# A helical minibinder against a Sphingobacteriaceae BLUF domain

The surface covered by the binder lay on a BLUF domain-containing protein from Sphingobacteriaceae. It consisted of neighboring β-strands, the loops at their ends and an adjoining helical stretch, and it offered both hydrophobic side chains and exposed backbone. The 80-residue binder met it with its first two helices.

Target sequence: MYFLIYTSYAKSTNEQMLSVLLVQAREKNKACGITGMLLYVRGTFIQLIEGEQAQVKSLYKVIQRDERHLAPVVLMEGEIAERFFSNWSMGYKSISAEQLASEESYKCLNSPSEENKHEIIQLFRILLNEHANYLPVENSFR

Starting binder sequence: SEEVFDAVMFYARLLAGAYKKGDKELAKKVKKQFVKLVKEALPDLKEVFKEIVEALREAAKEIGEESFLPDVIEILRSSS

Here is the predicted structure of the unmutated complex.
């Protein structure tokens, strides 16, 4: 099993465009055996994708060409024993500037790296669990 | 918008982190993408240039790394 975390600048994002993006991502991910979590943080995307290595790398090439964002940077990637988000074709959370500034647990998002990857992954899990009942679309992909 | 300011600061912090740990390959990748971000955001950045430079200097103090500042400031200036 393989994972990849990248960041990108989210051009001209609104609720309608994001809803369409999430539906499309969830359908594609389910078809390709990809799971993950997407954060929207103050105009940037931070996304974890996981699955078979060839599928993850192939999906990232598609992501690099997607015009709905720009400036993609791989923050970290590697082999993992098992998935972090096996029940989620694509989890989603938007993080406000206030949350990012006021909460100690969010500090890792300011400078994401290999050194703090476990903190970032745990934060993704916490955020997904906080909104598990608020994101029923993920459960409908089952 | 506020999101452009925030995105510029985020990529600048990524570059600062790469410099701090001596990750030249990551620094090269982030710098390339930072140029693209600045080019896309140029009209909005002009209005907040002083604020960005001040915020970058404060971020450098917080991180304990200043070596990224000349590169980031030059990219901001040469694009405006």
């Amino acid at each position: 099993m393989y994972f990849l975390i990248y960041t990108s600048y989210a051009k001209s994002t609104n609720e309608q465009m994001l809803s369409v993006l999430l539906v499309q991502a969830r359908e594609k991910n389910k078809a390709c055996g990809i799971t993950g979590m997407l954060l929207y943080v103050r105009g940037t995307f931070i996304q974890l994708i996981e699955g078979e290595q060839a599928q993850v790398k192939s999906l990232y090439k598609v992501i690099q060409r997607d015009e709905r964002h720009l400036a993609p940077v791989v923050l970290m990637e590697g082999e993992i024993a098992e998935r972090f988000f096996s029940n989620w074709s694509m989890g989603y959370k938007s993080i406000s500037a206030e949350q990012l500034a006021s909460e100690e647990s969010y500090k890792c998002l300011n400078s994401p790296s290999e050194e703090n990857k476990h903190e970032i992954i745990q934060l993704f899990r916490i955020l997904l669990n906080e909104h598990a009942n608020y994101l029923p679309v993920e459960n409908s992909f089952r | 918008s506020e999101e452009v300011f925030d995105a510029v600061m985020f990529y600048a912090r990524l570059l600062a982190g790469a410099y701090k740990k001596g990750d030249k390959e990551l620094a090269k990748k982030v710098k390339k993408q930072f140029v693209k971000l600045v080019k896309e955001a140029l009209p909005d950045l002009k209005e907040v240039f002083k604020e960005i430079v001040e915020a970058l200097r404060e971020a450098a103090k917080e991180i304990g790394e200043e070596s990224f500042l000349p590169d980031v400031i030059e990219i901001l200036r040469s694009s405006s």

All structures and effects on binding described here were computed, not measured, and may be mistaken. Each candidate carried one or two binder substitutions and was compared with the reference, meaning the leading design at that point. The starting binder was the first reference.

## Helix 1 beside target Tyr9 and Arg42

The first candidate combined A7Q and Y11H, and the calculation strongly disfavored it. In the reference, binder Ala7 rested against target Tyr9, while binder Tyr11 lay against target Ser8 and Ala71 and hydrogen-bonded to the backbone of target Tyr9 and Ala71. The candidate could not be placed reliably on the target, so its contacts were unknown and neither substitution could be singled out.

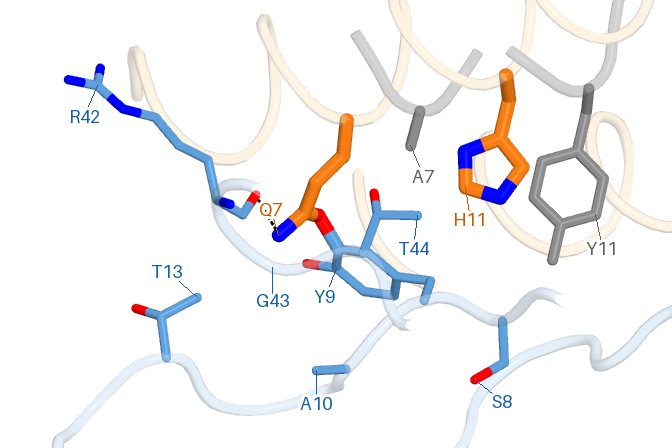
A7Q and Y11H near target Ser8, Tyr9 and Arg42, with old side chains in gray, new ones in orange and target residues in blue. Throughout, dashed lines are the polar contacts of just the one model drawn; the text counts only contacts that most of the models share.

D6L made no appreciable difference to the calculation. Binder Asp6 had formed a salt bridge with target Arg42, whereas leucine touched target Ala97 instead. Binder Glu3 also lost its hydrogen bond to target Tyr40, and several nonpolar contacts shifted. The salt bridge was apparently dispensable or offset by the new packing, and the reference kept Asp6.

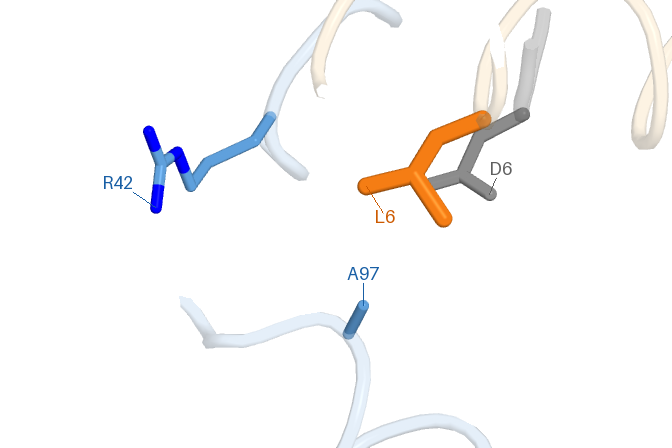
D6L with target Arg42 and Ala97.

## Helix 2 along the Val73 strand of the target

The calculation favored K29R. Binder Lys29 had only grazed target Val73, but arginine hydrogen-bonded to the backbone of target Val74. Its longer reach and multiple hydrogen-bond donors probably suited an exposed backbone carbonyl. Although binder Gln33 gave up its hydrogen bond to the backbone of target Pro72, this candidate became the reference.

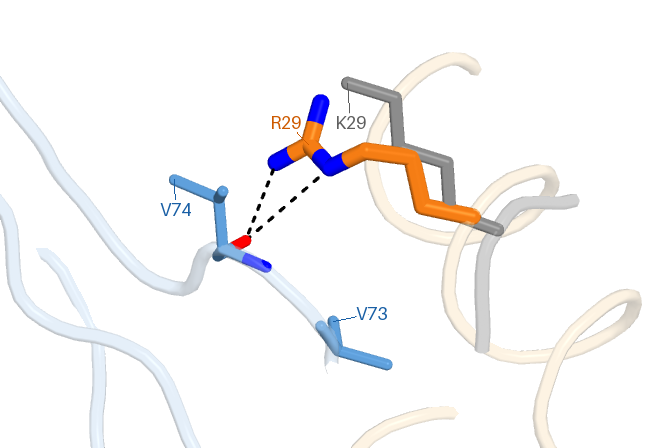
K29R with target Val73 and Val74.

Q33W was heavily disfavored. Binder Gln33 sat against target Ala71, Pro72 and Val73, and tryptophan kept all of these contacts while adding a hydrogen bond to the Pro72 backbone. The contacts did not account for the result, though the large, rigid ring may have been hard to accommodate.

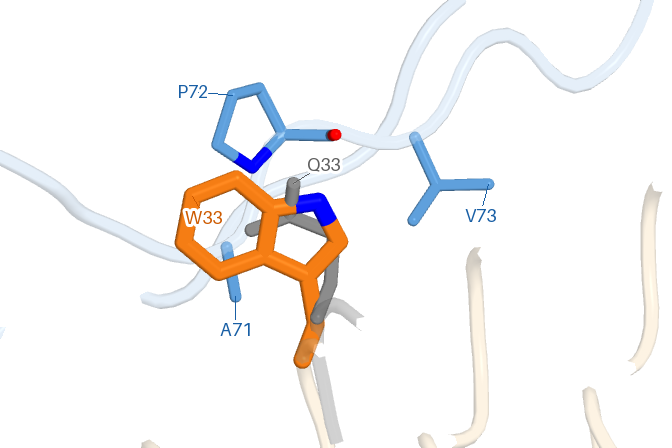
Q33W with target Ala71, Pro72 and Val73.

With R29M, the calculation disfavored the candidate. Methionine lay against target Val73 but could not replace the hydrogen bond from arginine to the Val74 backbone. Binder Val30 also reached target Val73, and binder Gln33 regained its bond to target Pro72. These gains seemed insufficient, suggesting that position 29 needed a polar tip as well as length.

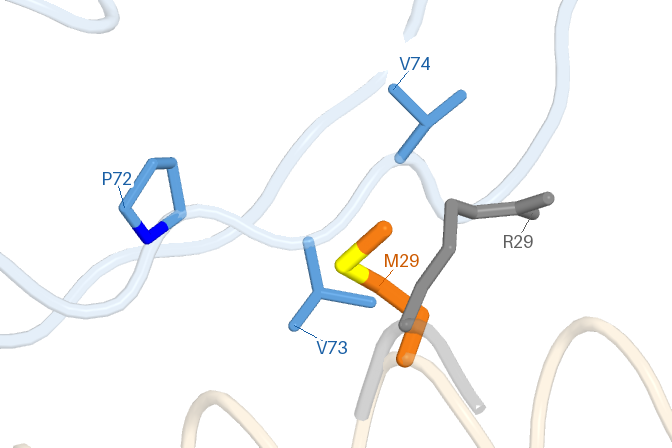
R29M with target Pro72, Val73 and Val74.

## The central strands and the flanking loops

Y11H, this time alone, was strongly disfavored. Binder Tyr11 had contacted target Ser8, Ala71 and Val73 and hydrogen-bonded to the backbone of target Tyr9 and Ala71. Histidine made only glancing contact with Tyr9 and Ala71, and neighboring binder Phe10 lost touch with target Asn110 and Pro112. The shorter side chain probably could neither fill the space nor reach the backbone. This substitution could have accounted for the first candidate's outcome, leaving the effect of A7Q unknown.

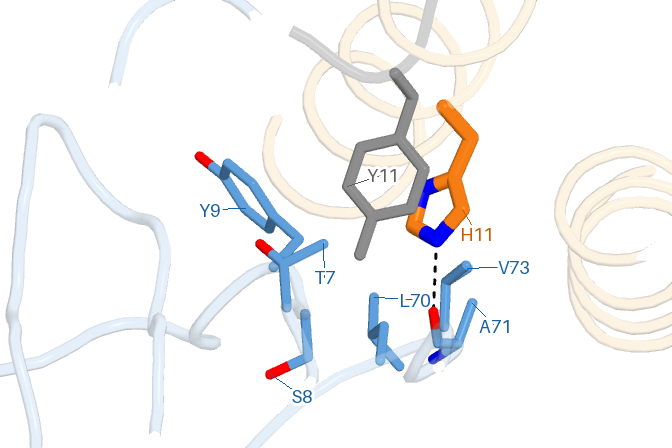
Y11H with target Ser8, Tyr9, Ala71 and Val73.

The pair E3S and A7Y was also disfavored by a wide margin. Binder Glu3 had hydrogen-bonded to target Tyr40 and touched Arg42 and Gly43, while serine made no lasting contact. Tyrosine at position 7 met target Tyr9, as alanine had, and binder Glu2 picked up a contact with target Arg42. Lost contacts at position 3 or crowding at position 7 could have been responsible, but the two were not separated.

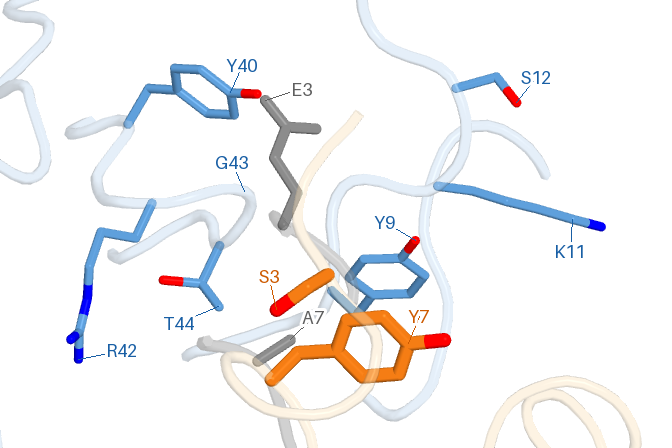
E3S and A7Y with target Tyr9, Tyr40, Arg42 and Gly43.

E40N was neither favored nor disfavored, and it was not kept. Both glutamate and asparagine at binder position 40 leaned on target Leu70, so the negative charge appeared to matter little there.

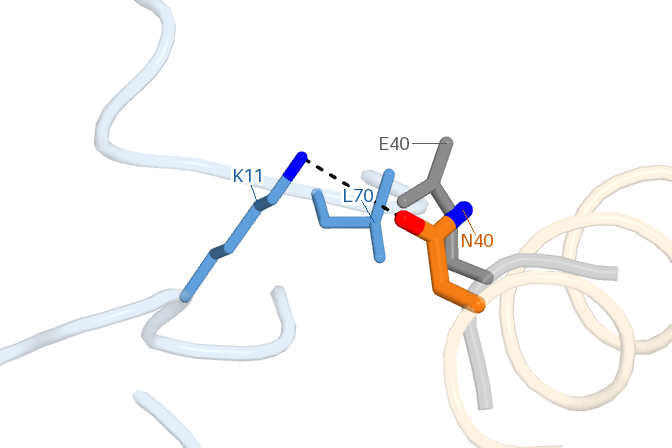
E40N with target Lys11 and Leu70.

The calculation disfavored Q33I. Isoleucine retained glutamine's contacts with target Ala71 and Val73 but not with Pro72, and binder Arg29 lost its hydrogen bond to target Val74. Binder Tyr11 gained a bond to the backbone of target Ser8, and binder Leu37 reached target Ala71, evidently without compensating. A branched side chain may have changed how helix 2 sat on the strand.

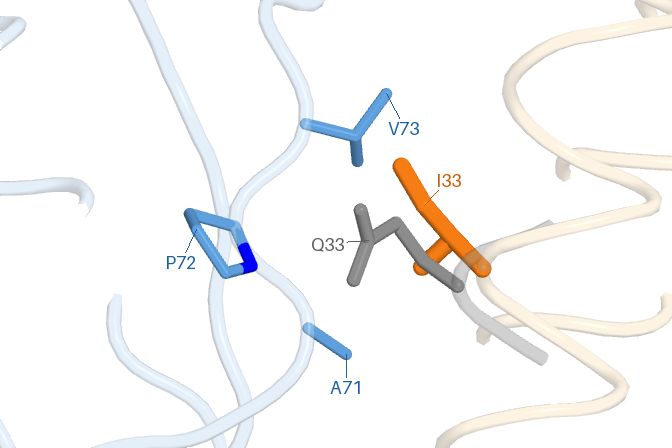
Q33I with target Ala71, Pro72 and Val73.

R13Y was disfavored as well. Arginine and tyrosine at binder position 13 both just brushed target Asn110 and Ser111, so the contacts offered no explanation for the difference.

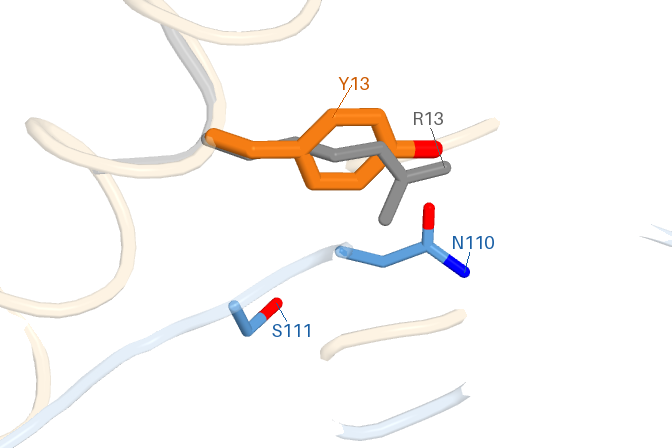
R13Y with target Asn110 and Ser111.

For Q33L, the calculation was strongly unfavorable. Of glutamine's partners on the target, leucine kept Ala71 and lost Pro72 and Val73. The bond from binder Arg29 to target Val74 disappeared again, while binder Ala41 came into contact with target Tyr9. Since tryptophan, isoleucine and leucine were all disfavored, this position seemed to prefer a slender, polar side chain to a more hydrophobic one.

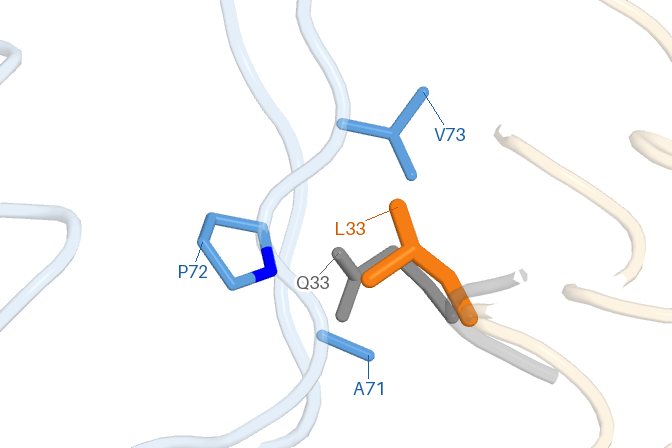
Q33L with target Ala71, Pro72 and Val73.

D6E left the prediction essentially unchanged and was not adopted. Glutamate preserved both the contact and the salt bridge that binder Asp6 made with target Arg42, whose flexible side chain presumably accommodated either length of acid.

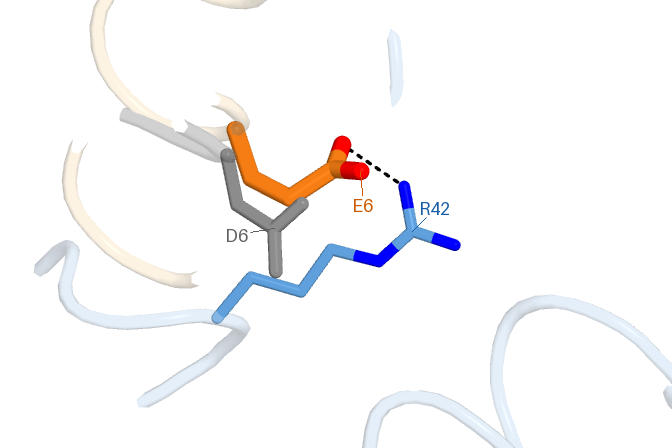
D6E with target Arg42.

Together, Y11F and R29I were strongly disfavored. Phenylalanine stayed against target Ser8 and Ala71 but lost Val73 and, lacking a hydroxyl, made none of tyrosine's hydrogen bonds to the target backbone. Isoleucine traded arginine's bond to target Val74 for contact with Val73. Both substitutions removed polar links to the backbone, so the outcome could not be assigned to the tyrosine hydroxyl alone.

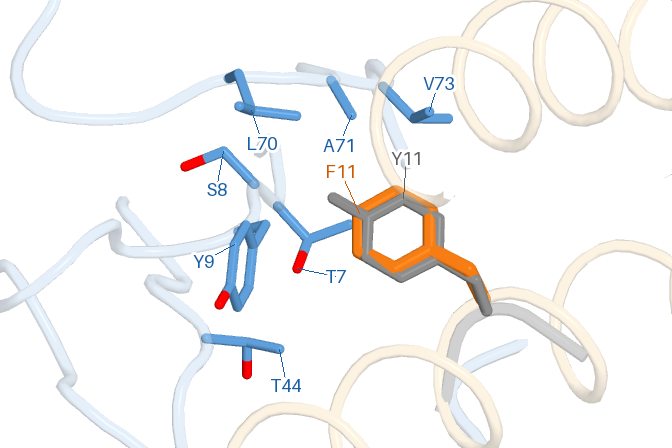
Y11F with target Ser8, Tyr9, Ala71 and Val73.

The calculation strongly disfavored R29F. Like methionine and isoleucine, phenylalanine touched target Val73 and offered no donor to the Val74 backbone. Binder Gln33 recovered its hydrogen bond to target Pro72 and binder Glu40 formed a salt bridge with target Lys11, while binder Phe10 lost contact with target Asn110. The missing Val74 bond was a likely cause, and the stiff ring may explain why the penalty exceeded that of methionine.

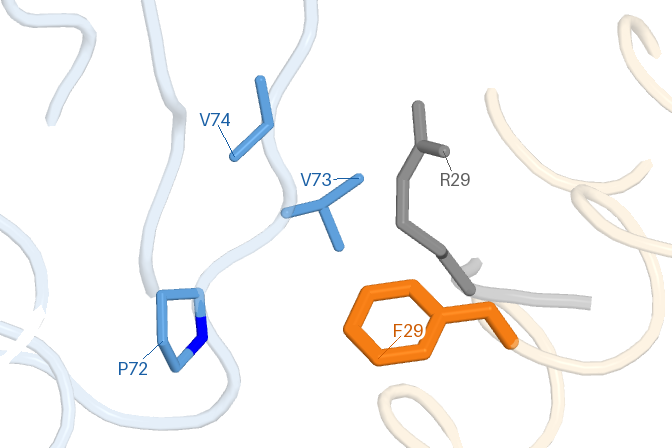
R29F with target Pro72, Val73 and Val74.

## The start of helix 1 and the edges of the site

D6L, now in the Arg29 background, again drew no clear preference from the calculation and was left out. Leucine gave up the salt bridge of aspartate but touched both target Arg42 and Ala97. Position 6 thus appeared to accept either an acid or a nonpolar side chain.

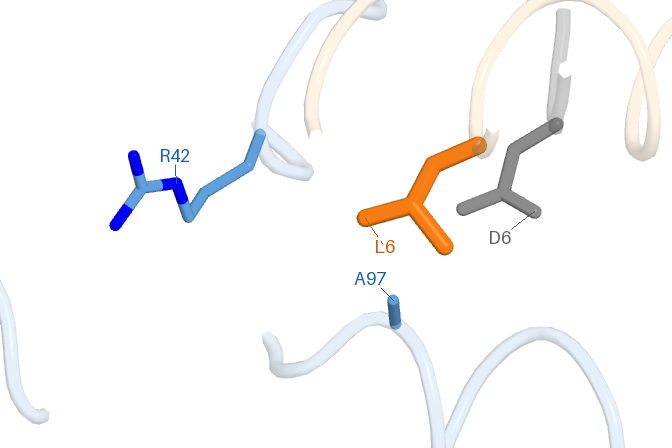
D6L with target Arg42 and Ala97.

V4P was favored by the calculation. Binder Val4 had only skimmed target Tyr9, whereas proline settled against it. Binder Ala41 also gained contact with that tyrosine, and binder Glu40 lost contact with target Leu70. Proline often stacks well on aromatic rings and is readily tolerated in the first turn of a helix, and either property may have helped. The candidate became the reference, carrying Pro4 and Arg29.

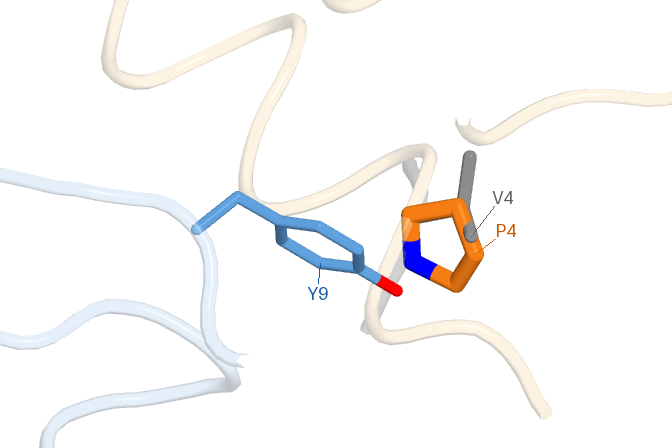
V4P with target Tyr9.

The calculation favored the combination of E3P and F10Y. Proline exchanged glutamate's hydrogen bond to target Tyr40 and contact with Gly43 for contact with Arg42. Binder Phe10 had touched target Thr7, Ile46, Asn110 and Pro112. Tyrosine kept all but Pro112, added Thr44, Leu100 and Leu109, and hydrogen-bonded to the Leu109 backbone.

Nearby, the backbone of binder Ser1 bonded to target Arg42, and binder Asp6 and Arg13 reached target Ala97 and Ala101, respectively. A ring that filled a largely hydrophobic pocket while finding a backbone partner was a plausible source of the gain, but neither substitution was tested alone. Both were carried into the new reference.

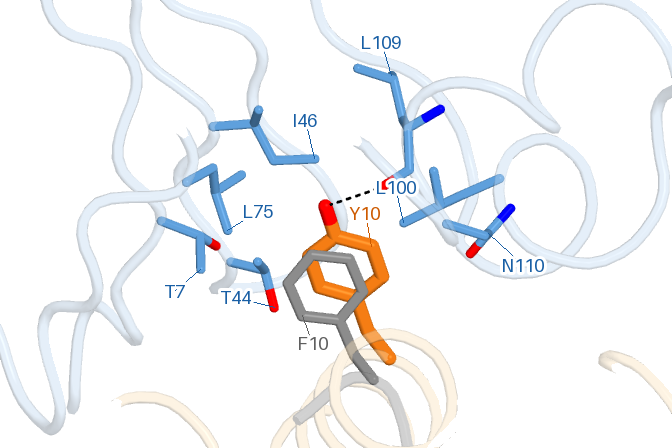
F10Y with target Thr7, Thr44, Ile46, Leu100, Leu109 and Asn110.

K36R was about neutral in the calculation and was not retained. Lysine and arginine at binder position 36 both lay against target Leu70. Unlike at position 29, arginine found no new hydrogen bond, which may be why it brought no benefit.

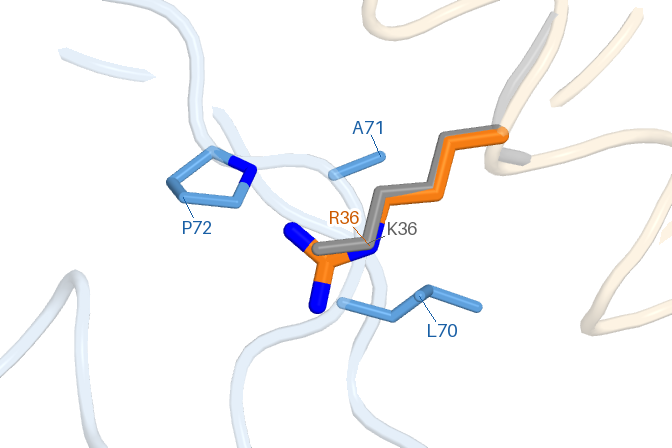
K36R with target Leu70, Ala71 and Pro72.

## The whole interface

The best design overall carried E3P, V4P, F10Y and K29R. The calculation strongly favored it over the starting binder, and its interface was predicted with confidence.

Final binder sequence: SEPPFDAVMYYARLLAGAYKKGDKELAKRVKKQFVKLVKEALPDLKEVFKEIVEALREAAKEIGEESFLPDVIEILRSSS

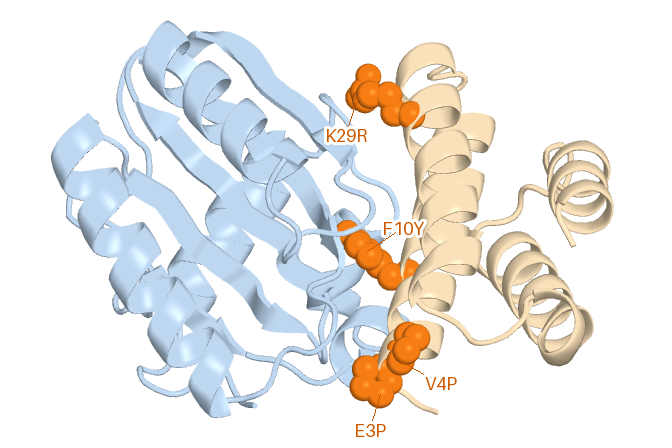
The final complex, with the target in pale blue, the binder in pale orange and the side chains that differ from the start as orange spheres.

The predictions favored a binder that combined close packing with hydrogen bonds to the target's backbone. Binder positions 10, 11, 29 and 33 appeared to carry the interface. Position 11 called for tyrosine, reaching the backbone of target Ala71, and position 29 for arginine, reaching that of target Val74. Position 33 did best with glutamine across target Ala71, Pro72 and Val73. Position 10 held an aromatic ring among target Thr7, Ile46, Leu100 and Leu109, with tyrosine favored when introduced together with Pro3.

Around this core, proline was favored at binder position 4 beside target Tyr9, and arginine was preferred to tyrosine at position 13. Positions 6, 36 and 40 tolerated the substitutions tried. Binder Leu14, against target Leu75 and Pro112, and binder Lys21, hydrogen-bonded to target Ser111 and Ser113, contributed modelled contacts but were never varied.

The predictions argued against histidine at binder position 11 and against hydrophobic replacements at 29 and 33, despite the nonpolar target side chains nearby. Larger residues at position 7 appeared only in disfavored pairs, so alanine remained the cautious choice there.